An antibody Fv against a bacterial putative pterin-4-alpha-carbinolamine dehydratase

Let's begin with the surface this antibody covers on its target, a putative pterin-4-alpha-carbinolamine dehydratase from bacteria. A strand rich in basic side chains runs through the site, joined by loops and helices that offer acidic and hydrophobic groups. Every structure and binding outcome we discuss comes from computation, and none from measurement.

Here is the target: MSDLAQRECVPCKGGVPPLKGEKLEELARQLPDWEVVDEHHLRRKFRFGNFREALDFVNRVGELAEEQNHHPDICFGWGRVEITVFTHKIDGLTESDFIFAAKVDNL

And here is the starting binder: VH: EVTLKESGPALVKPTQTLTLTCTFSGFSFNKFGESVGWIRQPPGKALEWLANIFYKDAKYYNPSLKNRLTISKDTSKNQVVLTMTNMDPVDTATYYCARDNGTGRTVWGQGTMVTVSS VL: DIQMTQSPSSLSASVGDRVTITCLASEDIDDDLAWYQQKPGKAPKLLIYAASRLESGVPSRFSGSGSGTDYTLTISSLQPEDFATYYCQQYYSHLLTFGGGTKVEIK

Predicted structure:
């Protein structure tokens, strides 16, 4: 089994089709905690013990985003964070979205 | 593979303090959102949540039992410990520990039966 | 404290039947709802998390649905190994609560 978290996000060249169908499903099976929404974006909701823990996690996700040059949308509050990730350049999913999600799961 | 195992006395006398240990493997209790908790089930009755502890040490207890419960962790030993004071025959139950990865996906231990009797 | 009202408390069914079990939360729990199966002498087994997400290795005849306060577990075609007690459990609150259980018995 390929370990997505060990790979690196790469820039999208644009003009390539978003992942769909079996290719998308193969990657999604490796990320059982992430929801694939409309074959367009990945979404995961996280629960934490309190607001401080959620804030610390958001900061860690932010640092990962800068390191990987791949940036999610983040919404959070008391003990909760929701992360949404897709590749804006193609308005859809690329392998780097799955790589990023796998790295988030390891924080 | 994540596994958890409960250990402690099978028999406790009324008024004594019960100490249960959950020993785990396959995770290090060091990731954001991870929690370990305790659930009990009296014979023939429903499941009842007791307590949770998060890896960053936030703790939550069943309000009806909170004055009797203390949960703690020792990550160097891969353990979570529950103490429950002033045991009574109605506390006779199977006690489980369980780990949540932060999403509601849980892995449970096999459970340990605790009988409270004179 | 979020109360979970599970119904029915028991039911009798035959192999092949469609079975539905309901769980009503006293307030909106935002799909933070799990379903467990428990057989005598065994620990509970997770079937469904996030109201509708099937845990790995769980047969596709199990499904979860609902939102807000009203949730349902469905077994589309009951099999001999499905005779067990089922519990719902909310994890929206840090104070976790279970439903009272539904015992599914052979008719």
């Amino acid at each position: 089994m390929s370990d997505l978290a060990q790979r690196e996000c790469v820039p999208c060249k644009g003009g390539v089709p978003p992942l769909k169908g079996e290719k998308l499903e193969e990657l999604a099976r490796q990320l059982p905690d992430w929801e694939v929404v409309d074959e367009h974006h990945l979404r995961r909701k996280f629960r934490f013990g309190n607001f401080r823990e959620a804030l610390d996690f958001v900061n860690r996700v932010g640092e990962l985003a800068e390191e990987q040059n791949h940036h999610p949308d983040i919404c959070f509050g008391w003990g909760r964070v929701e992360i949404t990730v897709f590749t804006h350049k193609i308005d859809g999913l690329t392998e780097s979205d799955f790589i990023f999600a796998a790295k988030v799961d390891n924080l | 593979e994540v596994t958890l195992k409960e250990s402690g006395p099978a028999l406790v006398k009324p008024t004594q303090t019960l100490t249960l240990t959950c020993t785990f493997s396959g995770f290090s209790f060091n990731k954001f959102g991870e929690s370990v908790g305790w659930i009990r089930q009296p014979p023939g009755k429903a499941l009842e949540w007791l307590a949770n502890i998060f890896y960053k040490d936030a703790k939550y207890y069943n309000p009806s039992l909170k004055n009797r419960l203390t949960i703690s962790k020792d990550t160097s030993k891969n353990q979570v410990v529950l103490t429950m004071t002033n045991m009574d025959p109605v506390d006779t139950a199977t006690y489980y520990c369980a780990r949540d990865n932060g999403t509601g996906r849980t892995v449970w231990g096999q459970g340990t039966m605790v009988t409270v009797s004179s | 404290d979020i109360q979970m009202t599970q119904s029915p408390s028991s039911l009798s069914a035959s192999v092949g039947d469609r079975v539905t079990i309901t769980c009503l939360a006293s307030e909106d729990i935002d799909d933070d709802l799990a379903w467990y199966q428990q057989k005598p002498g065994k620990a509970p087994k997770l079937l469904i998390y996030a109201a509708s997400r099937l845990e790995s290795g769980v047969p596709s005849r199990f499904s979860g649905s609902g939102s807000g306060t009203d949730y349902t577990l469905t077994i589309s075609s009951l099999q001999p190994e499905d005779f067990a007690t089922y519990y719902c459990q909310q994890y929206y609150s840090h104070l976790l609560t279970f439903g009272g259980g539904t015992k599914v018995e052979i008719k």

Binder residues are marked HC for heavy chain or LC for light chain, and unmarked residues belong to the target. Numbering is sequential along each chain. Each mutant is made from and compared with the current lead, initially the starting binder.

1. We open with HC F32Y, and the predicted verdict is an equivalent binder. In CDR-H1, the phenylalanine nestles among target F48, D56, F57, R60 and L107, with a backbone hydrogen bond to L107. Tyrosine keeps all of this, suggesting room for its hydroxyl. Elsewhere, the salt bridge from HC K56 to D56 drops out. The lead stays.

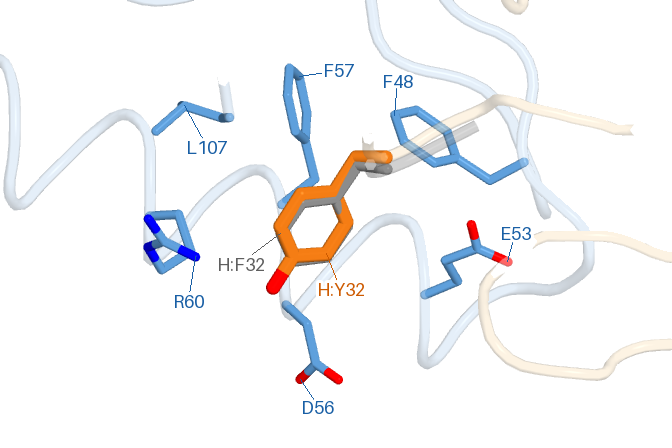
HC F32Y is shown with target F48, D56, F57, R60 and L107, with the old side chain gray, the new one orange and target residues blue. Throughout, dashed lines are the polar contacts of just the one model drawn; the text follows the consensus of the predictions, so the two can differ.

2. If the binder takes HC F54W, its complex is predicted to form about as readily. This CDR-H2 ring lies against target F48 and G49, and the larger indole also reaches R47. HC Y55 gains contact with F48, while HC K56 loses its salt bridge and HC R105 leaves P32. Gains and losses may cancel, and we keep phenylalanine.

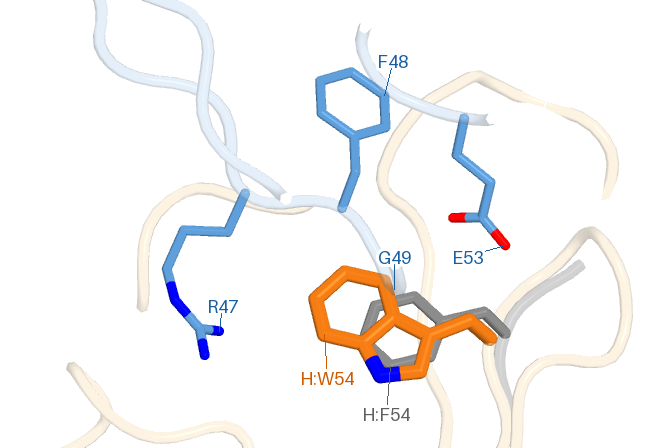
HC F54W is shown with target R47, F48, G49 and E53.

3. HC F32K is expected to leave the binder about as able to bind. Lysine retains target F48 and F57, trades D56 and R60 for F46 and D105, and hydrogen-bonds to the backbones of D105 and L107. CDR-H3 loses some contacts. The new polar bonds may compensate for the missing ring, but the lead is unchanged.

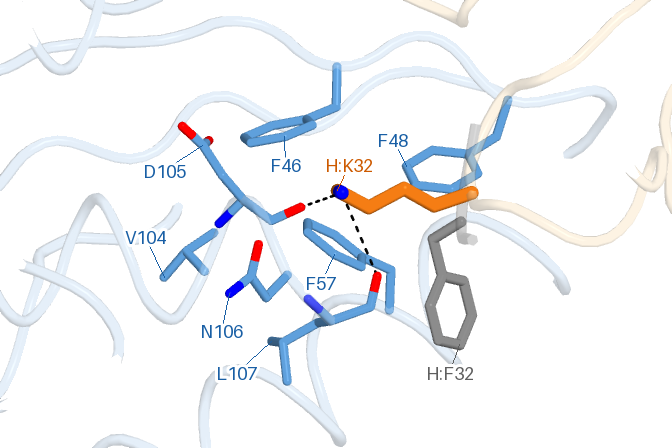
HC F32K is shown with target F46, F48, F57, D105 and L107.

4. Next is LC D32E, where the computed verdict is a comparable binder. The CDR-L1 aspartate forms salt bridges with target K45 and R80, whereas the longer glutamate pairs with R47 and R80. HC K56 loses its bridge to D56. This basic patch seems to offer partners to either acid, and aspartate stays.

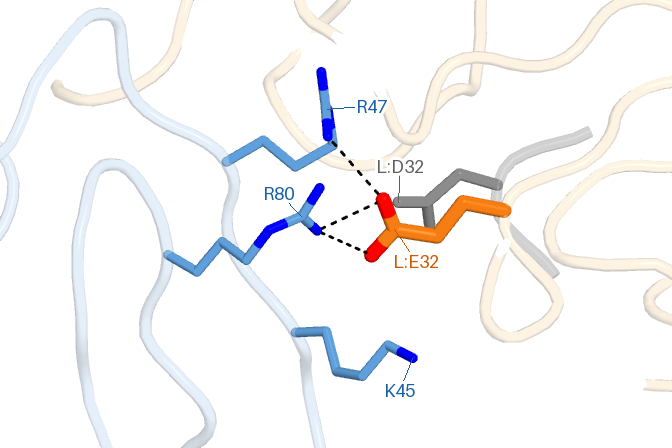
LC D32E is shown with target K45, R47 and R80.

5. With HC G102W, the modelled complex forms about as readily. The CDR-H3 glycine makes a backbone-to-backbone hydrogen bond with target R47, and tryptophan leans against that residue instead. HC F54 also gains contact with R47, but other contacts go, including the LC D32 bridge to R80. The bulk brings no apparent net benefit, so glycine remains.

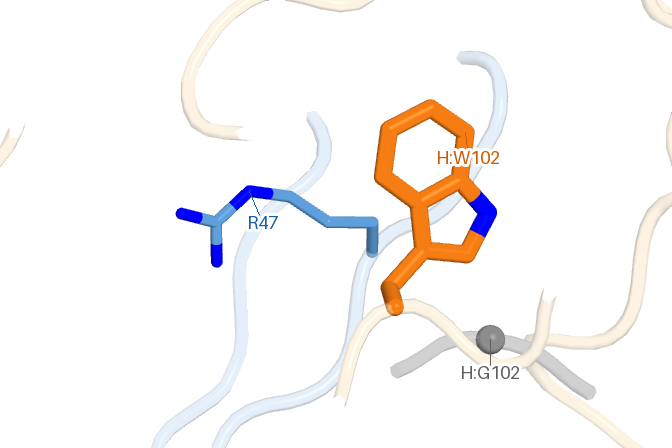
HC G102W is shown with target R47.

6. LC Y92E is predicted to leave binding much as it is. The CDR-L3 tyrosine rests against target R80 and hydrogen-bonds to it through its own backbone. Glutamate only grazes R47 and R80, so a nearby opposite charge does not guarantee a salt bridge. Elsewhere, HC N101 gains a backbone bond to R44 and HC K56 loses its bridge. We keep tyrosine.

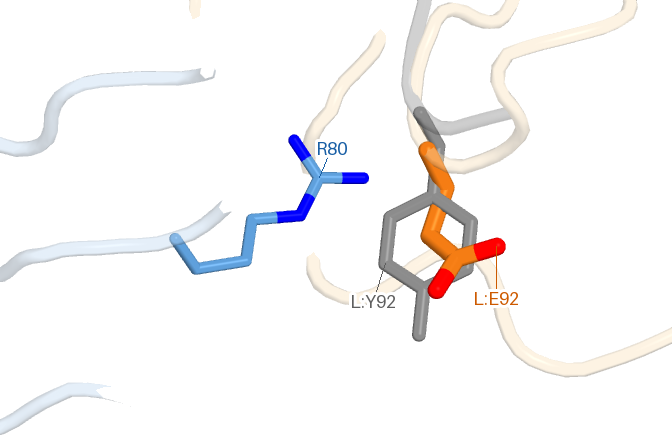
LC Y92E is shown with target R80.

7. For LC S93N, the predicted verdict is an equivalent binder. Serine and asparagine both hydrogen-bond to target R47 through the CDR-L3 backbone, which probably explains why the side chain matters little here. The current lead stands.

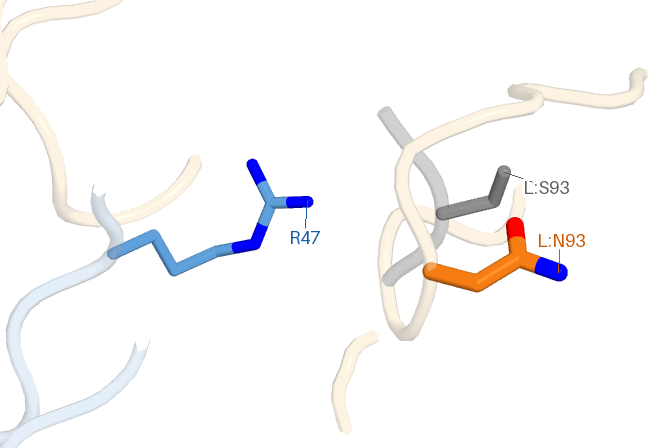
LC S93N is shown with target R47.

8. If the binder undergoes HC Y60H, its complex is predicted to form more readily. Both CDR-H2 rings touch target G49 and hydrogen-bond to its backbone. LC H94 gains contact with W78 but loses its bond to the F48 backbone, and the HC K56 bridge and the LC Y92 bond to R80 also go. The smaller ring may let its neighbours settle differently, though the contacts don't clearly explain the gain. This mutant becomes the current lead.

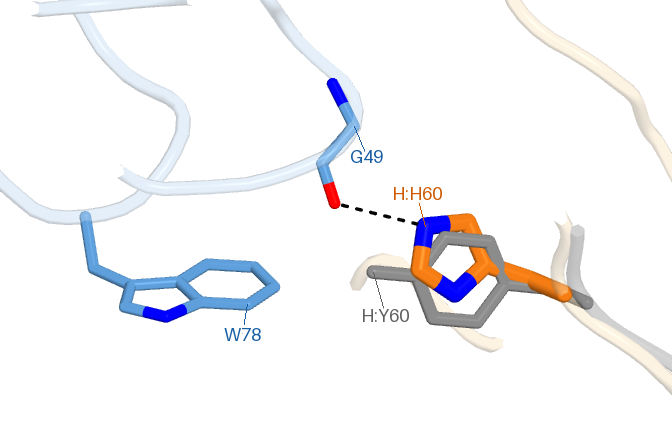
HC Y60H is shown with target G49 and W78.

9. On this background, HC F32Y is expected to leave the binder about as able to bind. Tyrosine reproduces phenylalanine's contacts with target F48, D56, F57, R60 and L107, and LC Y92 regains its backbone bond to R80. We don't carry the substitution forward.

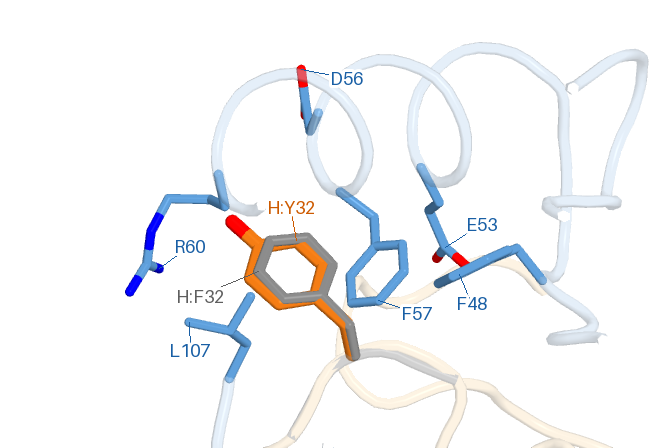
HC F32Y is shown with target F48, E53, D56, F57, R60 and L107.

10. Now take HC K56Q, whose computed verdict is an improved binder. In the current lead, this CDR-H2 lysine touches target E53 but has no salt bridge. Glutamine keeps that contact, adds F48 and hydrogen-bonds to the E53 backbone. The backbones of HC D57 and HC A58 also bond to E53, while HC K31 leaves L107. A neutral amide may seat the loop better against this helix. We carry it forward.

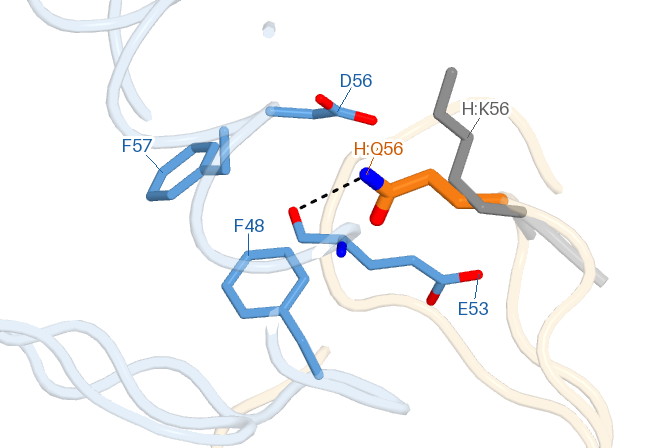
HC K56Q is shown with target F48, E53, D56 and F57.

11. If this lead takes HC F32Y, the complex is predicted to form about as readily. Tyrosine preserves the ring's contacts and now adds a hydrogen bond to target R60. That bond may do little more than replace one with water, and phenylalanine stays.

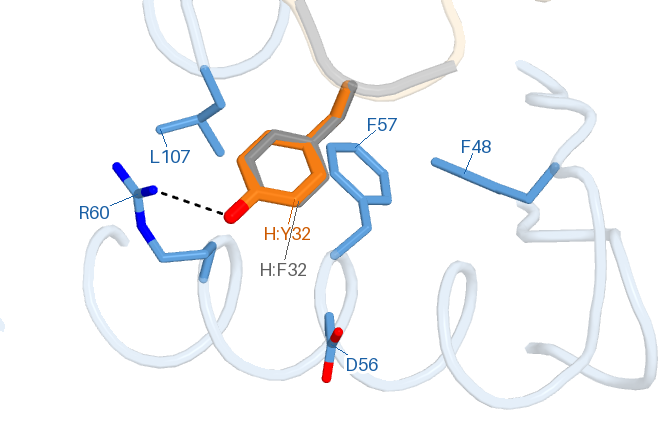
HC F32Y is shown with target F48, D56, F57, R60 and L107.

12. HC T103S is expected to leave the binder better able to bind. The CDR-H3 threonine simply rests against target R44, whereas serine hydrogen-bonds to R44 and to the K45 backbone. Removing the methyl group plausibly frees the hydroxyl to face the strand. This mutant is now the current lead.

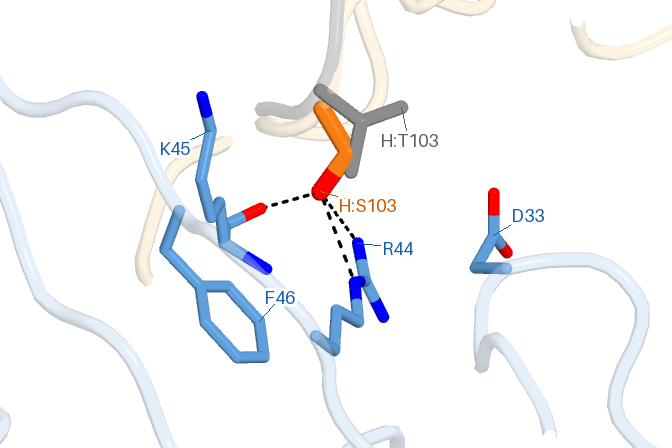
HC T103S is shown with target D33, R44, K45 and F46.

13. For HC N101Y, the predicted verdict is an impaired binder. The CDR-H3 asparagine hydrogen-bonds to target D33 and, through its backbone, to R44. Tyrosine keeps only the backbone bond. HC S103 turns to D33, giving up R44 and K45, and LC R53 leaves E35. The bulky ring seems to disturb the loop's polar network, so we keep asparagine.

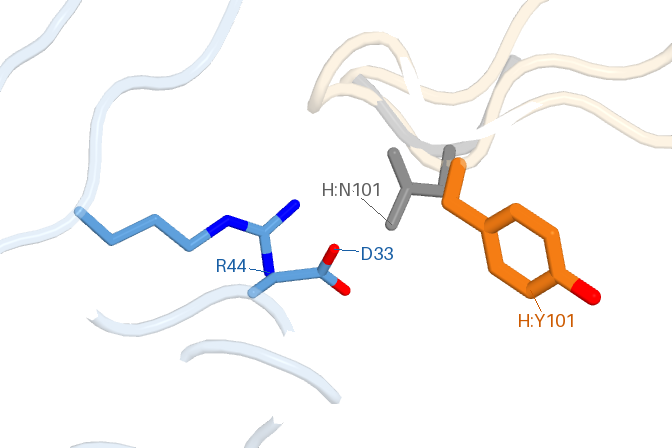
HC N101Y is shown with target D33 and R44.

14. With HC S103Q, the modelled complex forms less readily. Serine's bonds to target R44 and K45 give way to contact with D33 and a bond to its backbone, while HC R105 leaves P32. Glutamine is polar too, but probably too long to engage the strand as serine does. Serine stays.

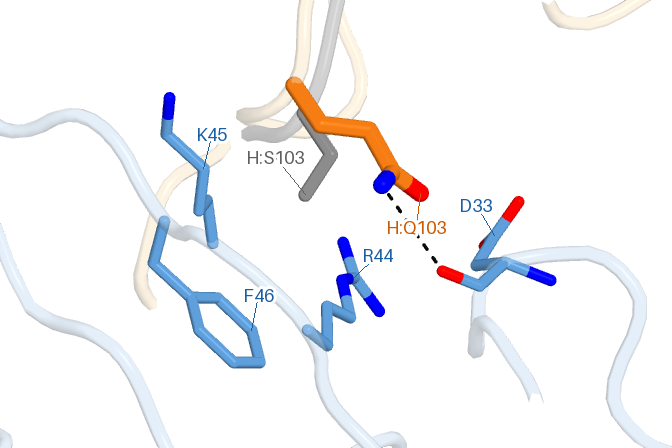
HC S103Q is shown with target D33, R44, K45 and F46.

15. LC D30Y is predicted to leave the binder about as able to bind. In CDR-L1, tyrosine gives up aspartate's salt bridge to target K45 but keeps the backbone hydrogen bond to it. That bridge appears dispensable, and the lead is unchanged.

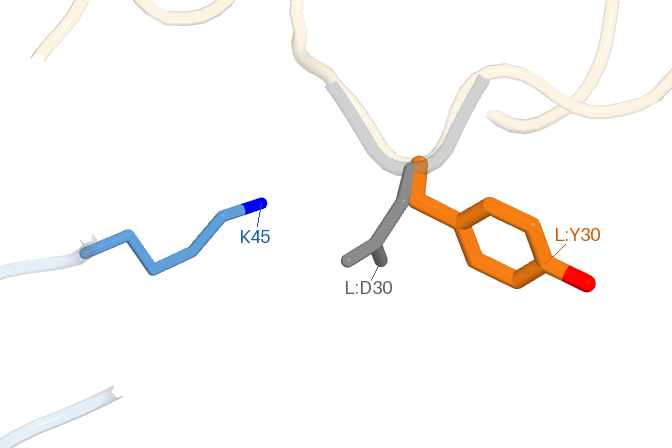
LC D30Y is shown with target K45.

The best design in the series therefore combines HC Y60H, HC K56Q and HC T103S. It is predicted to bind far better than the start, and its interface is modelled with confidence.

Here is its sequence: VH: EVTLKESGPALVKPTQTLTLTCTFSGFSFNKFGESVGWIRQPPGKALEWLANIFYQDAKHYNPSLKNRLTISKDTSKNQVVLTMTNMDPVDTATYYCARDNGSGRTVWGQGTMVTVSS VL: DIQMTQSPSSLSASVGDRVTITCLASEDIDDDLAWYQQKPGKAPKLLIYAASRLESGVPSRFSGSGSGTDYTLTISSLQPEDFATYYCQQYYSHLLTFGGGTKVEIK

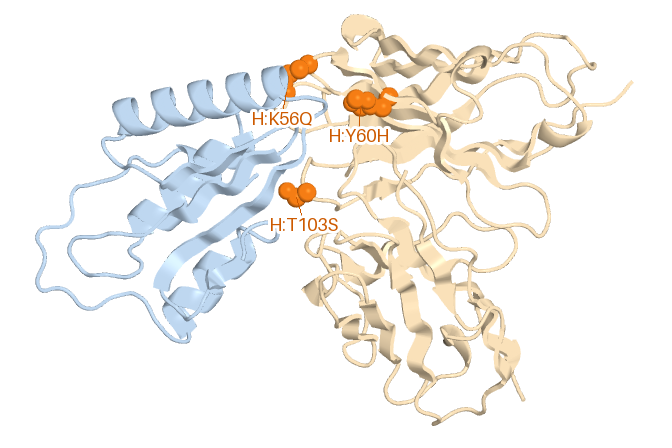
The whole final complex is shown with the target pale blue, the binder pale orange and the side chains changed by HC Y60H, HC K56Q and HC T103S as orange spheres.

So what does this target want from a binder? The predictions favor modestly sized polar side chains that reach its backbone: histidine at HC 60 by G49, glutamine at HC 56 by E53, and serine at HC 103 by R44 and K45. They also favor keeping asparagine at HC 101, facing D33.

Around these, HC F32 and HC F54 cover the patch around target F48, HC R105 pairs with D33, and LC D30 and LC D32 meet the basic strand. The aromatic and acidic positions tolerate the substitutions tried, without predicted gain. What the predictions advise against is bulk at HC 101 or extra length at HC 103, each of which costs the hydrogen bonds between HC 103 and the target's strand.